Minibinder variants against a DUF2007 domain-containing protein

The binder covers a largely helical surface of a DUF2007 domain-containing protein from Pseudomonadota. Valine, phenylalanine and leucine side chains form a hydrophobic patch there, bordered by loop asparagines and several acidic residues.

Target sequence: MRVVLTSNNLVQLSFLTALLADAGIEAIVLDTHTSIAEGSAGAIPRRLMVESDDFDRACAVLRDAGEL

Starting binder sequence: SAQEAFSELLRITRKLLRELKAAGIPSYALLILIVQKMIDMIEKVKKDGPESPRIIEKFIEFMRNYLAEVQEKAKELKAAHNQ

All structures and binding effects here are computed, and confirming them would take experiments. Each step mutates the running best, initially the 83-residue starting binder.

Step 1. The predicted takeaway for Arg54→Asn/Ile55→Trp/Phe59→Tyr/Met63→Val is that binding deteriorates sharply. In the starting helix 3, Arg54 forms a salt bridge with target Asp22, Ile55 meets target Asp64, Phe59 lies against target Phe15 and Leu68, and Met63 touches target Val11. The variant cannot be placed reliably. Lost charge pairing and crowding are plausible causes, but no single mutation can be blamed.

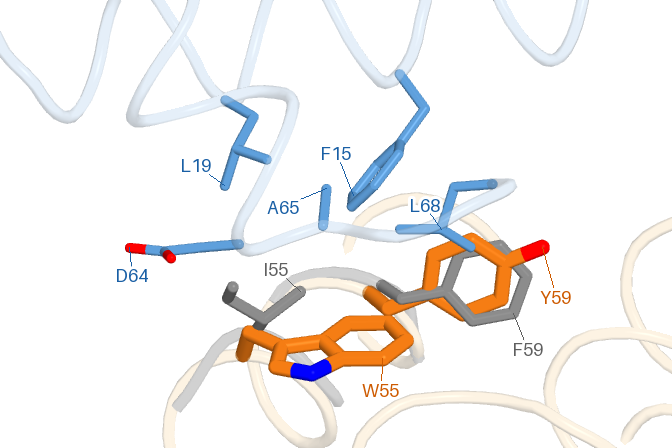
Ile55→Trp/Phe59→Tyr overlaid on the earlier pose near target Phe15, Leu19, Asp64 and Leu68, with old side chains gray, new ones orange and target residues blue. These views use one predicted model apiece and draw its polar contacts as dashes; the text goes by what most predictions agree on, which may be fewer bonds.

Step 2. According to the prediction, the Phe62→Ile variant binds far worse than the running best. Phe62, in helix 3, rests on target Ser14, Phe15 and Ala18. Isoleucine's contacts are uncertain, but since it too is hydrophobic, the ring's reach or flat shape probably matters.

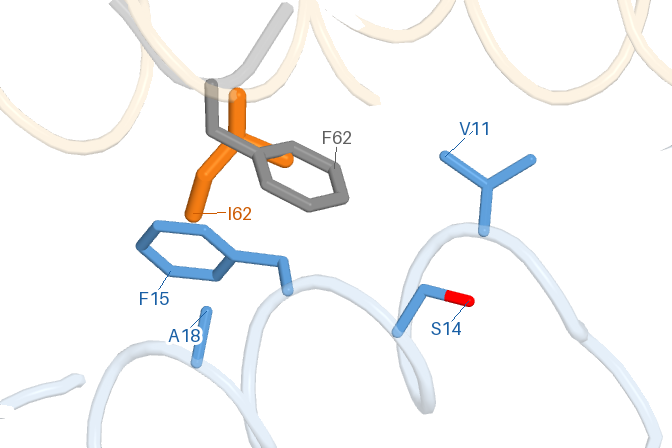
Phe62→Ile overlaid on the earlier pose beside target Ser14, Phe15 and Ala18.

Step 3. The Pro50→Tyr variant is modelled as associating much less readily than the running best. Pro50 sits in the loop between helices 2 and 3, against target Ala65 and Leu68. No dependable pose emerges with tyrosine, which may be too bulky or may loosen a turn that proline restrains.

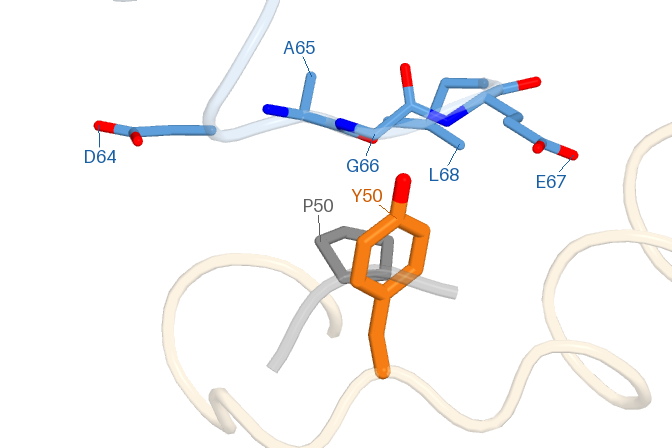
Pro50→Tyr overlaid on the earlier pose beside target Asp64 through Leu68.

Step 4. For Leu30→Pro/Met38→Gln/Phe62→Ala/Val70→Ala, computed binding deteriorates severely. Leu30 and Met38 in helix 2 originally touch target Ala37 and Val11 respectively, while Val70 in helix 3 has no lasting contact. The new arrangement is unresolved. A helix-breaking proline, a polar amide beside target Val11 and removal of the Phe62 ring could each contribute.

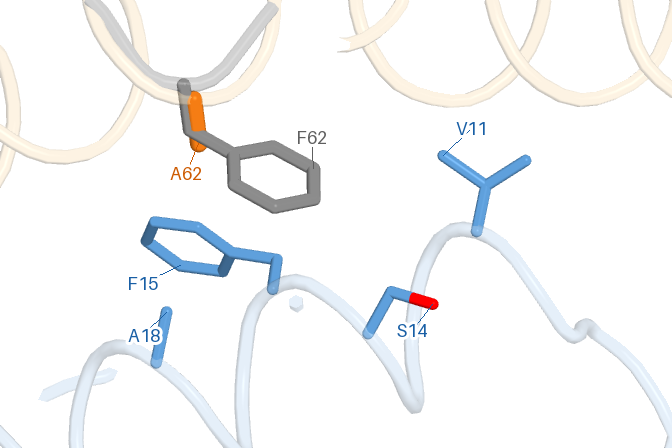
Phe62→Ala overlaid on the earlier pose beside target Ser14, Phe15 and Ala18.

Step 5. The Lys37→Val/Met41→Thr/Val45→Trp/Ile55→Ser variant is predicted to bind worse than the running best. Along helix 2, Lys37 meets target Asn9, Met41 spans target Val11, Gln12, Phe15 and Leu68, and Val45 touches that same leucine. Shortening Met41 and Ile55 may sacrifice packing, though there is no trustworthy pose to confirm it.

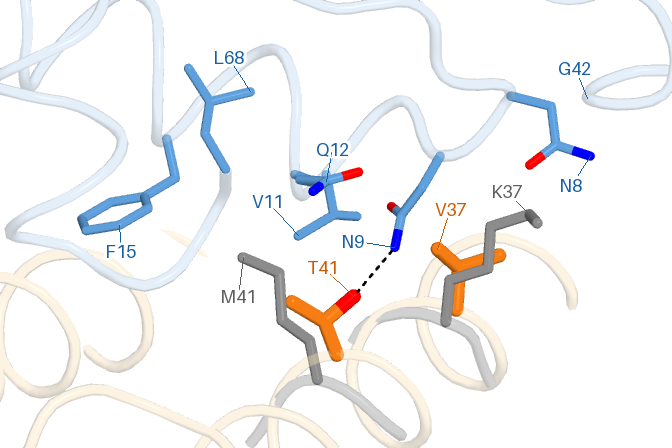
Met41→Thr/Lys37→Val near target Asn9, Val11, Gln12 and Phe15.

Step 6. With Pro50→Lys, the binder is expected to associate far less readily than the running best. What replaces the contacts with target Ala65 and Leu68 is unclear. Two very different substitutions now fare alike, suggesting that proline's compact ring or backbone restraint is what counts.

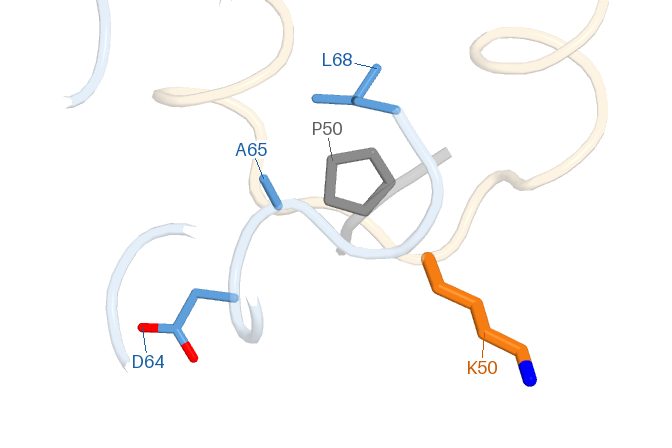
Pro50→Lys overlaid on the earlier pose beside target Asp64, Ala65 and Leu68.

Step 7. The takeaway for Lys37→Gln/Lys58→Val/Tyr66→Leu/Glu69→Ala is a steep fall in predicted binding. Beforehand, Lys37 meets target Asn9, and in helix 3 Lys58 meets target Asp22, Tyr66 covers target Val11 and Ile36, and Glu69 grazes that isoleucine. The variant's placement is uncertain. Losing the tyrosine ring is one possible cause, but the four effects cannot be separated.

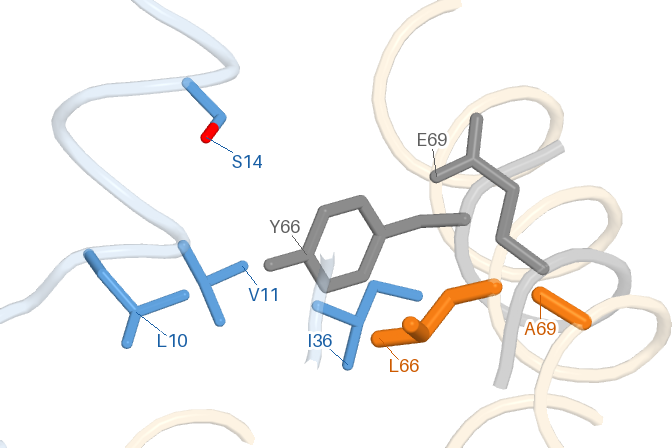
Tyr66→Leu/Glu69→Ala overlaid on the earlier pose beside target Val11, Ser14 and Ile36.

Step 8. By the prediction, the Val45→Tyr variant binds far better than the running best. Where valine touches target Leu68, tyrosine reaches from helix 2 to target Phe15 and Glu67 and hydrogen bonds to the latter. The larger side chain probably fills space that valine cannot, although binder Met41 loses contact with target Leu68. Tyr45 is carried forward.

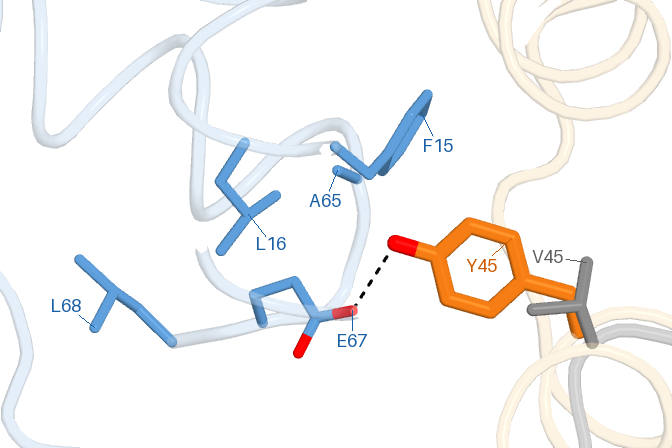
Val45→Tyr with target Phe15, Glu67 and Leu68.

Step 9. The Lys37→Gln variant associates more readily than the running best in the model. Glutamine keeps lysine's contacts with target Asn9 and Val11 and adds hydrogen bonds to the backbone of target Asn8 and Leu10. Its amide, both donor and acceptor, seems suited to this exposed backbone. Elsewhere, Leu33 gains target Gly42 and Met41 loses target Phe15. Gln37 is kept, which shows that an unfavorable group like step 7 can contain a mutation useful in another setting.

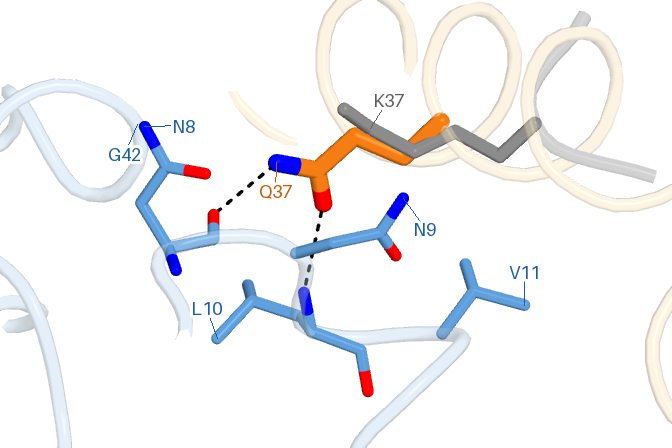
Lys37→Gln with target Asn8, Asn9, Leu10 and Val11.

Step 10. For Leu33→Ile/Ile34→Met/Met41→Asn/Lys44→Arg, predicted binding deteriorates greatly. In the running best's helix 2, Leu33 contacts target Ala41 and Gly42, Ile34 brushes target Leu10 and Val11, Met41 lies on target Val11 and Gln12, and Lys44 pairs with target Glu67. The variant has no clear docking position. A short, polar residue at 41 recalls step 5, but neither step isolates it.

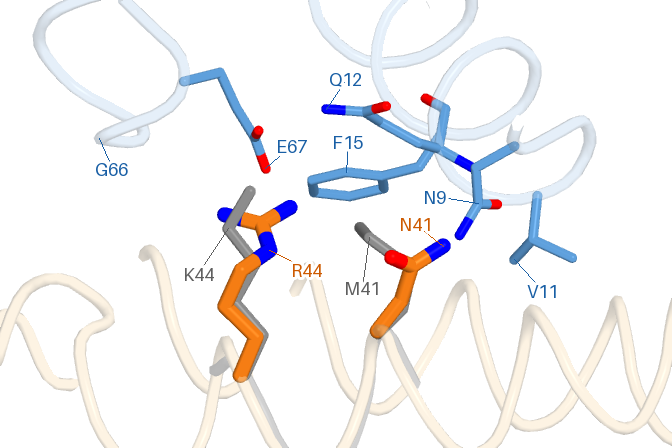
Met41→Asn/Lys44→Arg overlaid on the earlier pose beside target Val11, Gln12 and Glu67.

Step 11. The Asp40→Glu/Gly49→Pro/Ser52→Asn/Lys58→Val variant is computed to bind better than the running best. Position 58 gives up a salt bridge to target Asp22, and valine packs against both that residue and target Leu19. Arg54 regains its own bridge to target Asp22, and Ile55 also reaches target Leu19. Leu33, Gln37 and Phe62 lose their links to target Gly42, Asn8 and Ala18 respectively. Position 40 in helix 2 still only skims target Asn9, and loop positions 49 and 52 make no stable contact. Better hydrophobic coverage or a stiffer loop could explain the gain, and all four mutations go forward together.

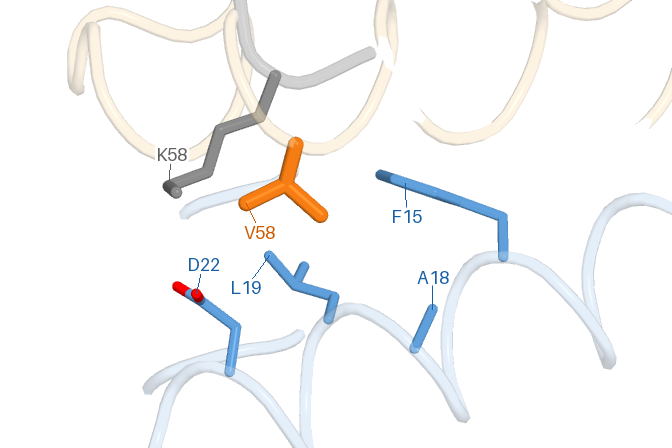
Lys58→Val with target Phe15, Ala18, Leu19 and Asp22.

Step 12. With Met41→Trp/Arg54→Asn/Ile55→Tyr/Tyr66→Asp, modelled association is much poorer than for the running best. The mutations remove the charge paired with target Asp22, enlarge two packed side chains, and substitute a carboxylate for the ring covering target Val11 and Ser14. Any of these could hurt, and the new contacts cannot be assigned.

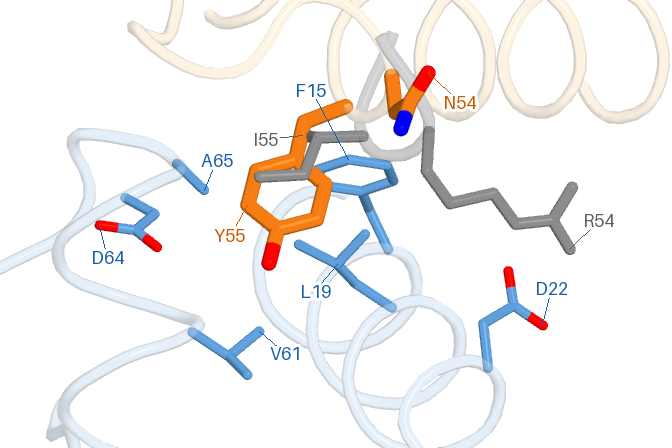
Ile55→Tyr/Arg54→Asn near target Leu19, Asp22, Asp64 and Ala65.

Step 13. The computed takeaway for Phe62→Asp is that binding deteriorates. Aspartate still touches target Phe15 but loses target Ser14, and Met41 loses target Val11. New contacts from Val58 to target Phe15 and Ala18, and a restored Gln37 bond to target Asn8, do not compensate. As in step 2, the broad ring appears to cover this helix better.

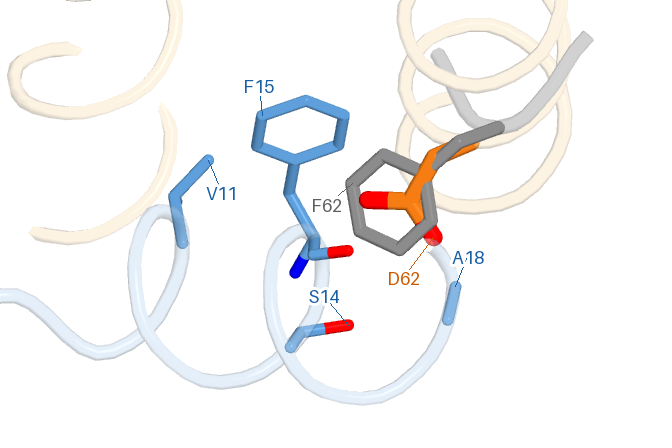
Phe62→Asp with target Val11, Ser14, Phe15 and Ala18.

Step 14. According to the prediction, the Phe59→Leu variant binds about as well as the running best. Leucine preserves the contact with target Phe15, so a nonaromatic hydrophobe seems sufficient here. Tyr45 loses target Phe15 and Tyr66 loses target Val11 without evident cost. Phe59 stays.

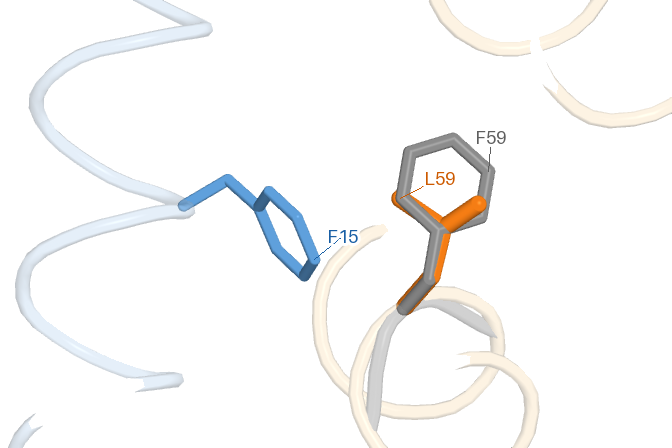
Phe59→Leu with target Phe15.

Step 15. The Tyr45→Phe variant is expected to associate about as readily as the running best. The ring remains on target Phe15, while hydrogen bonds to target Glu67 and the target Ala65 backbone disappear. This suggests that bulk matters more than the hydroxyl, though a new Lys44 bond to the target Gly66 backbone may compensate. Tyr45 is retained.

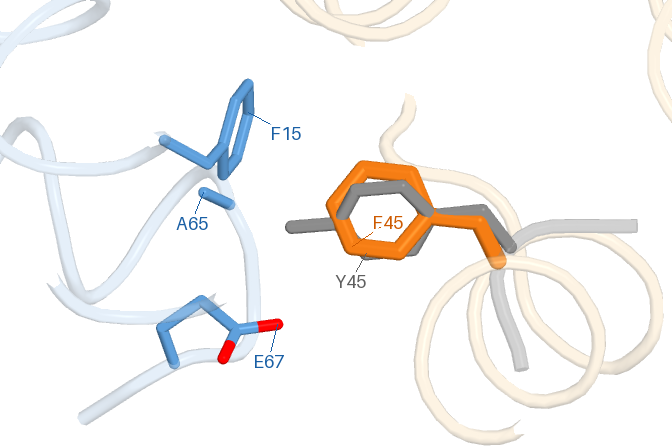
Tyr45→Phe with target Phe15, Ala65 and Glu67.

Step 16. For Glu40→Asp, predicted binding holds roughly steady. The shorter acid loses a marginal contact with target Asn9. This reversal implies that position 40 contributes little to the gain in step 11. Glu40 remains.

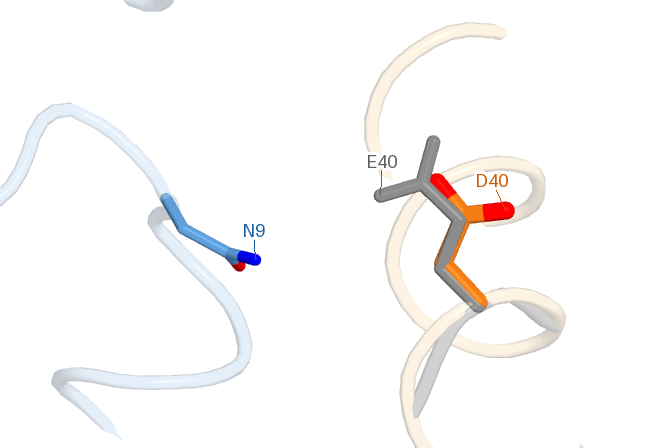
Glu40→Asp with target Asn9.

Step 17. The Glu40→Gln variant is predicted to bind much like the running best. Both side chains only graze target Asn9, so the negative charge appears dispensable at this edge. The running best is unchanged.

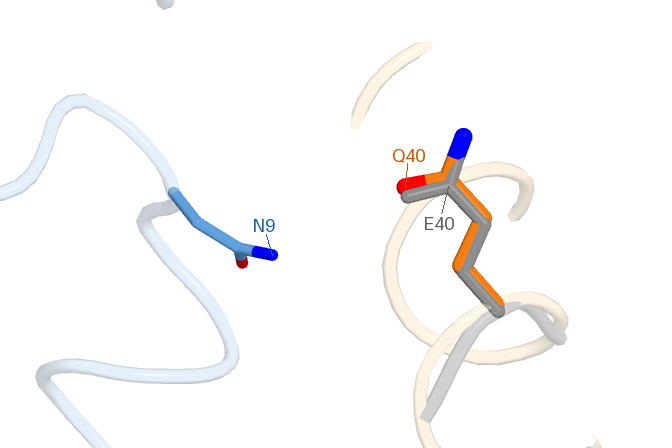
Glu40→Gln with target Asn9.

Step 18. The Arg54→Ala variant is modelled as associating less readily than the running best. The salt bridge to target Asp22 vanishes, Val58 leaves that aspartate, and Met41 loses target Val11. Gln37 and Phe62 recover target Asn8 and Ala18 respectively, but the lost interactions apparently weigh more. Arg54 is kept.

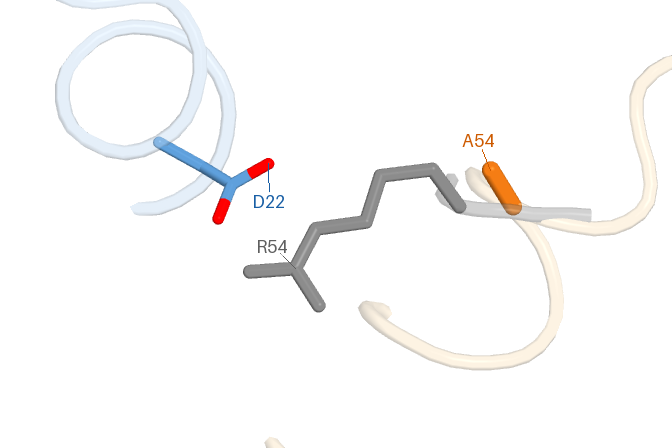
Arg54→Ala with target Asp22.

The overall best is the step 11 design, carrying Lys37→Gln/Asp40→Glu/Val45→Tyr/Gly49→Pro/Ser52→Asn/Lys58→Val. It has a confidently modelled interface and is predicted to bind far better than the start.

Final binder sequence: SAQEAFSELLRITRKLLRELKAAGIPSYALLILIVQQMIEMIEKYKKDPPENPRIIEVFIEFMRNYLAEVQEKAKELKAAHNQ

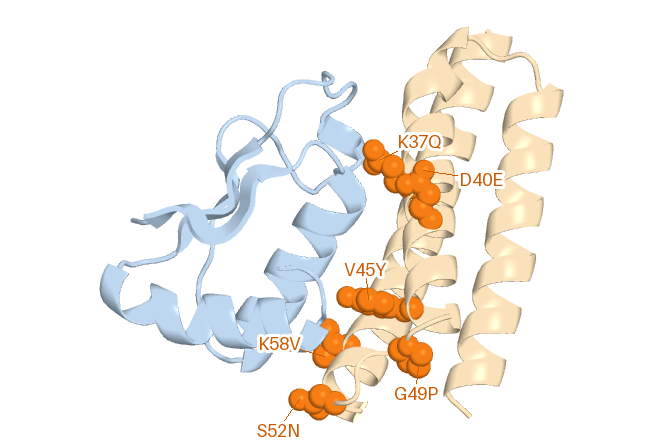
The final complex, with the target pale blue, the binder pale orange and side chains that differ from the start as orange spheres.

Against this target, the predictions favor hydrophobic cover from two helices, with polar partners at the edges. Binder position 45 does best with an aromatic ring, tyrosine or phenylalanine, and position 62 with phenylalanine, while 59 also accepts leucine. All three meet target Phe15 in the final design. Met38, Met41, Met63 and Tyr66 surround target Val11, and Ile55 and Val58 cover target Leu19, although these six are only mutated in groups.

At the edges, the predictions favor Gln37 against the target backbone, Pro50 beside target Ala65 and Arg54 opposite target Asp22. Lys44 pairs with target Glu67 but is never tested alone, and position 40 tolerates aspartate, glutamate or glutamine. The changes they most clearly disfavor are replacing the Phe62 ring with a smaller side chain, substituting Pro50 and truncating Arg54.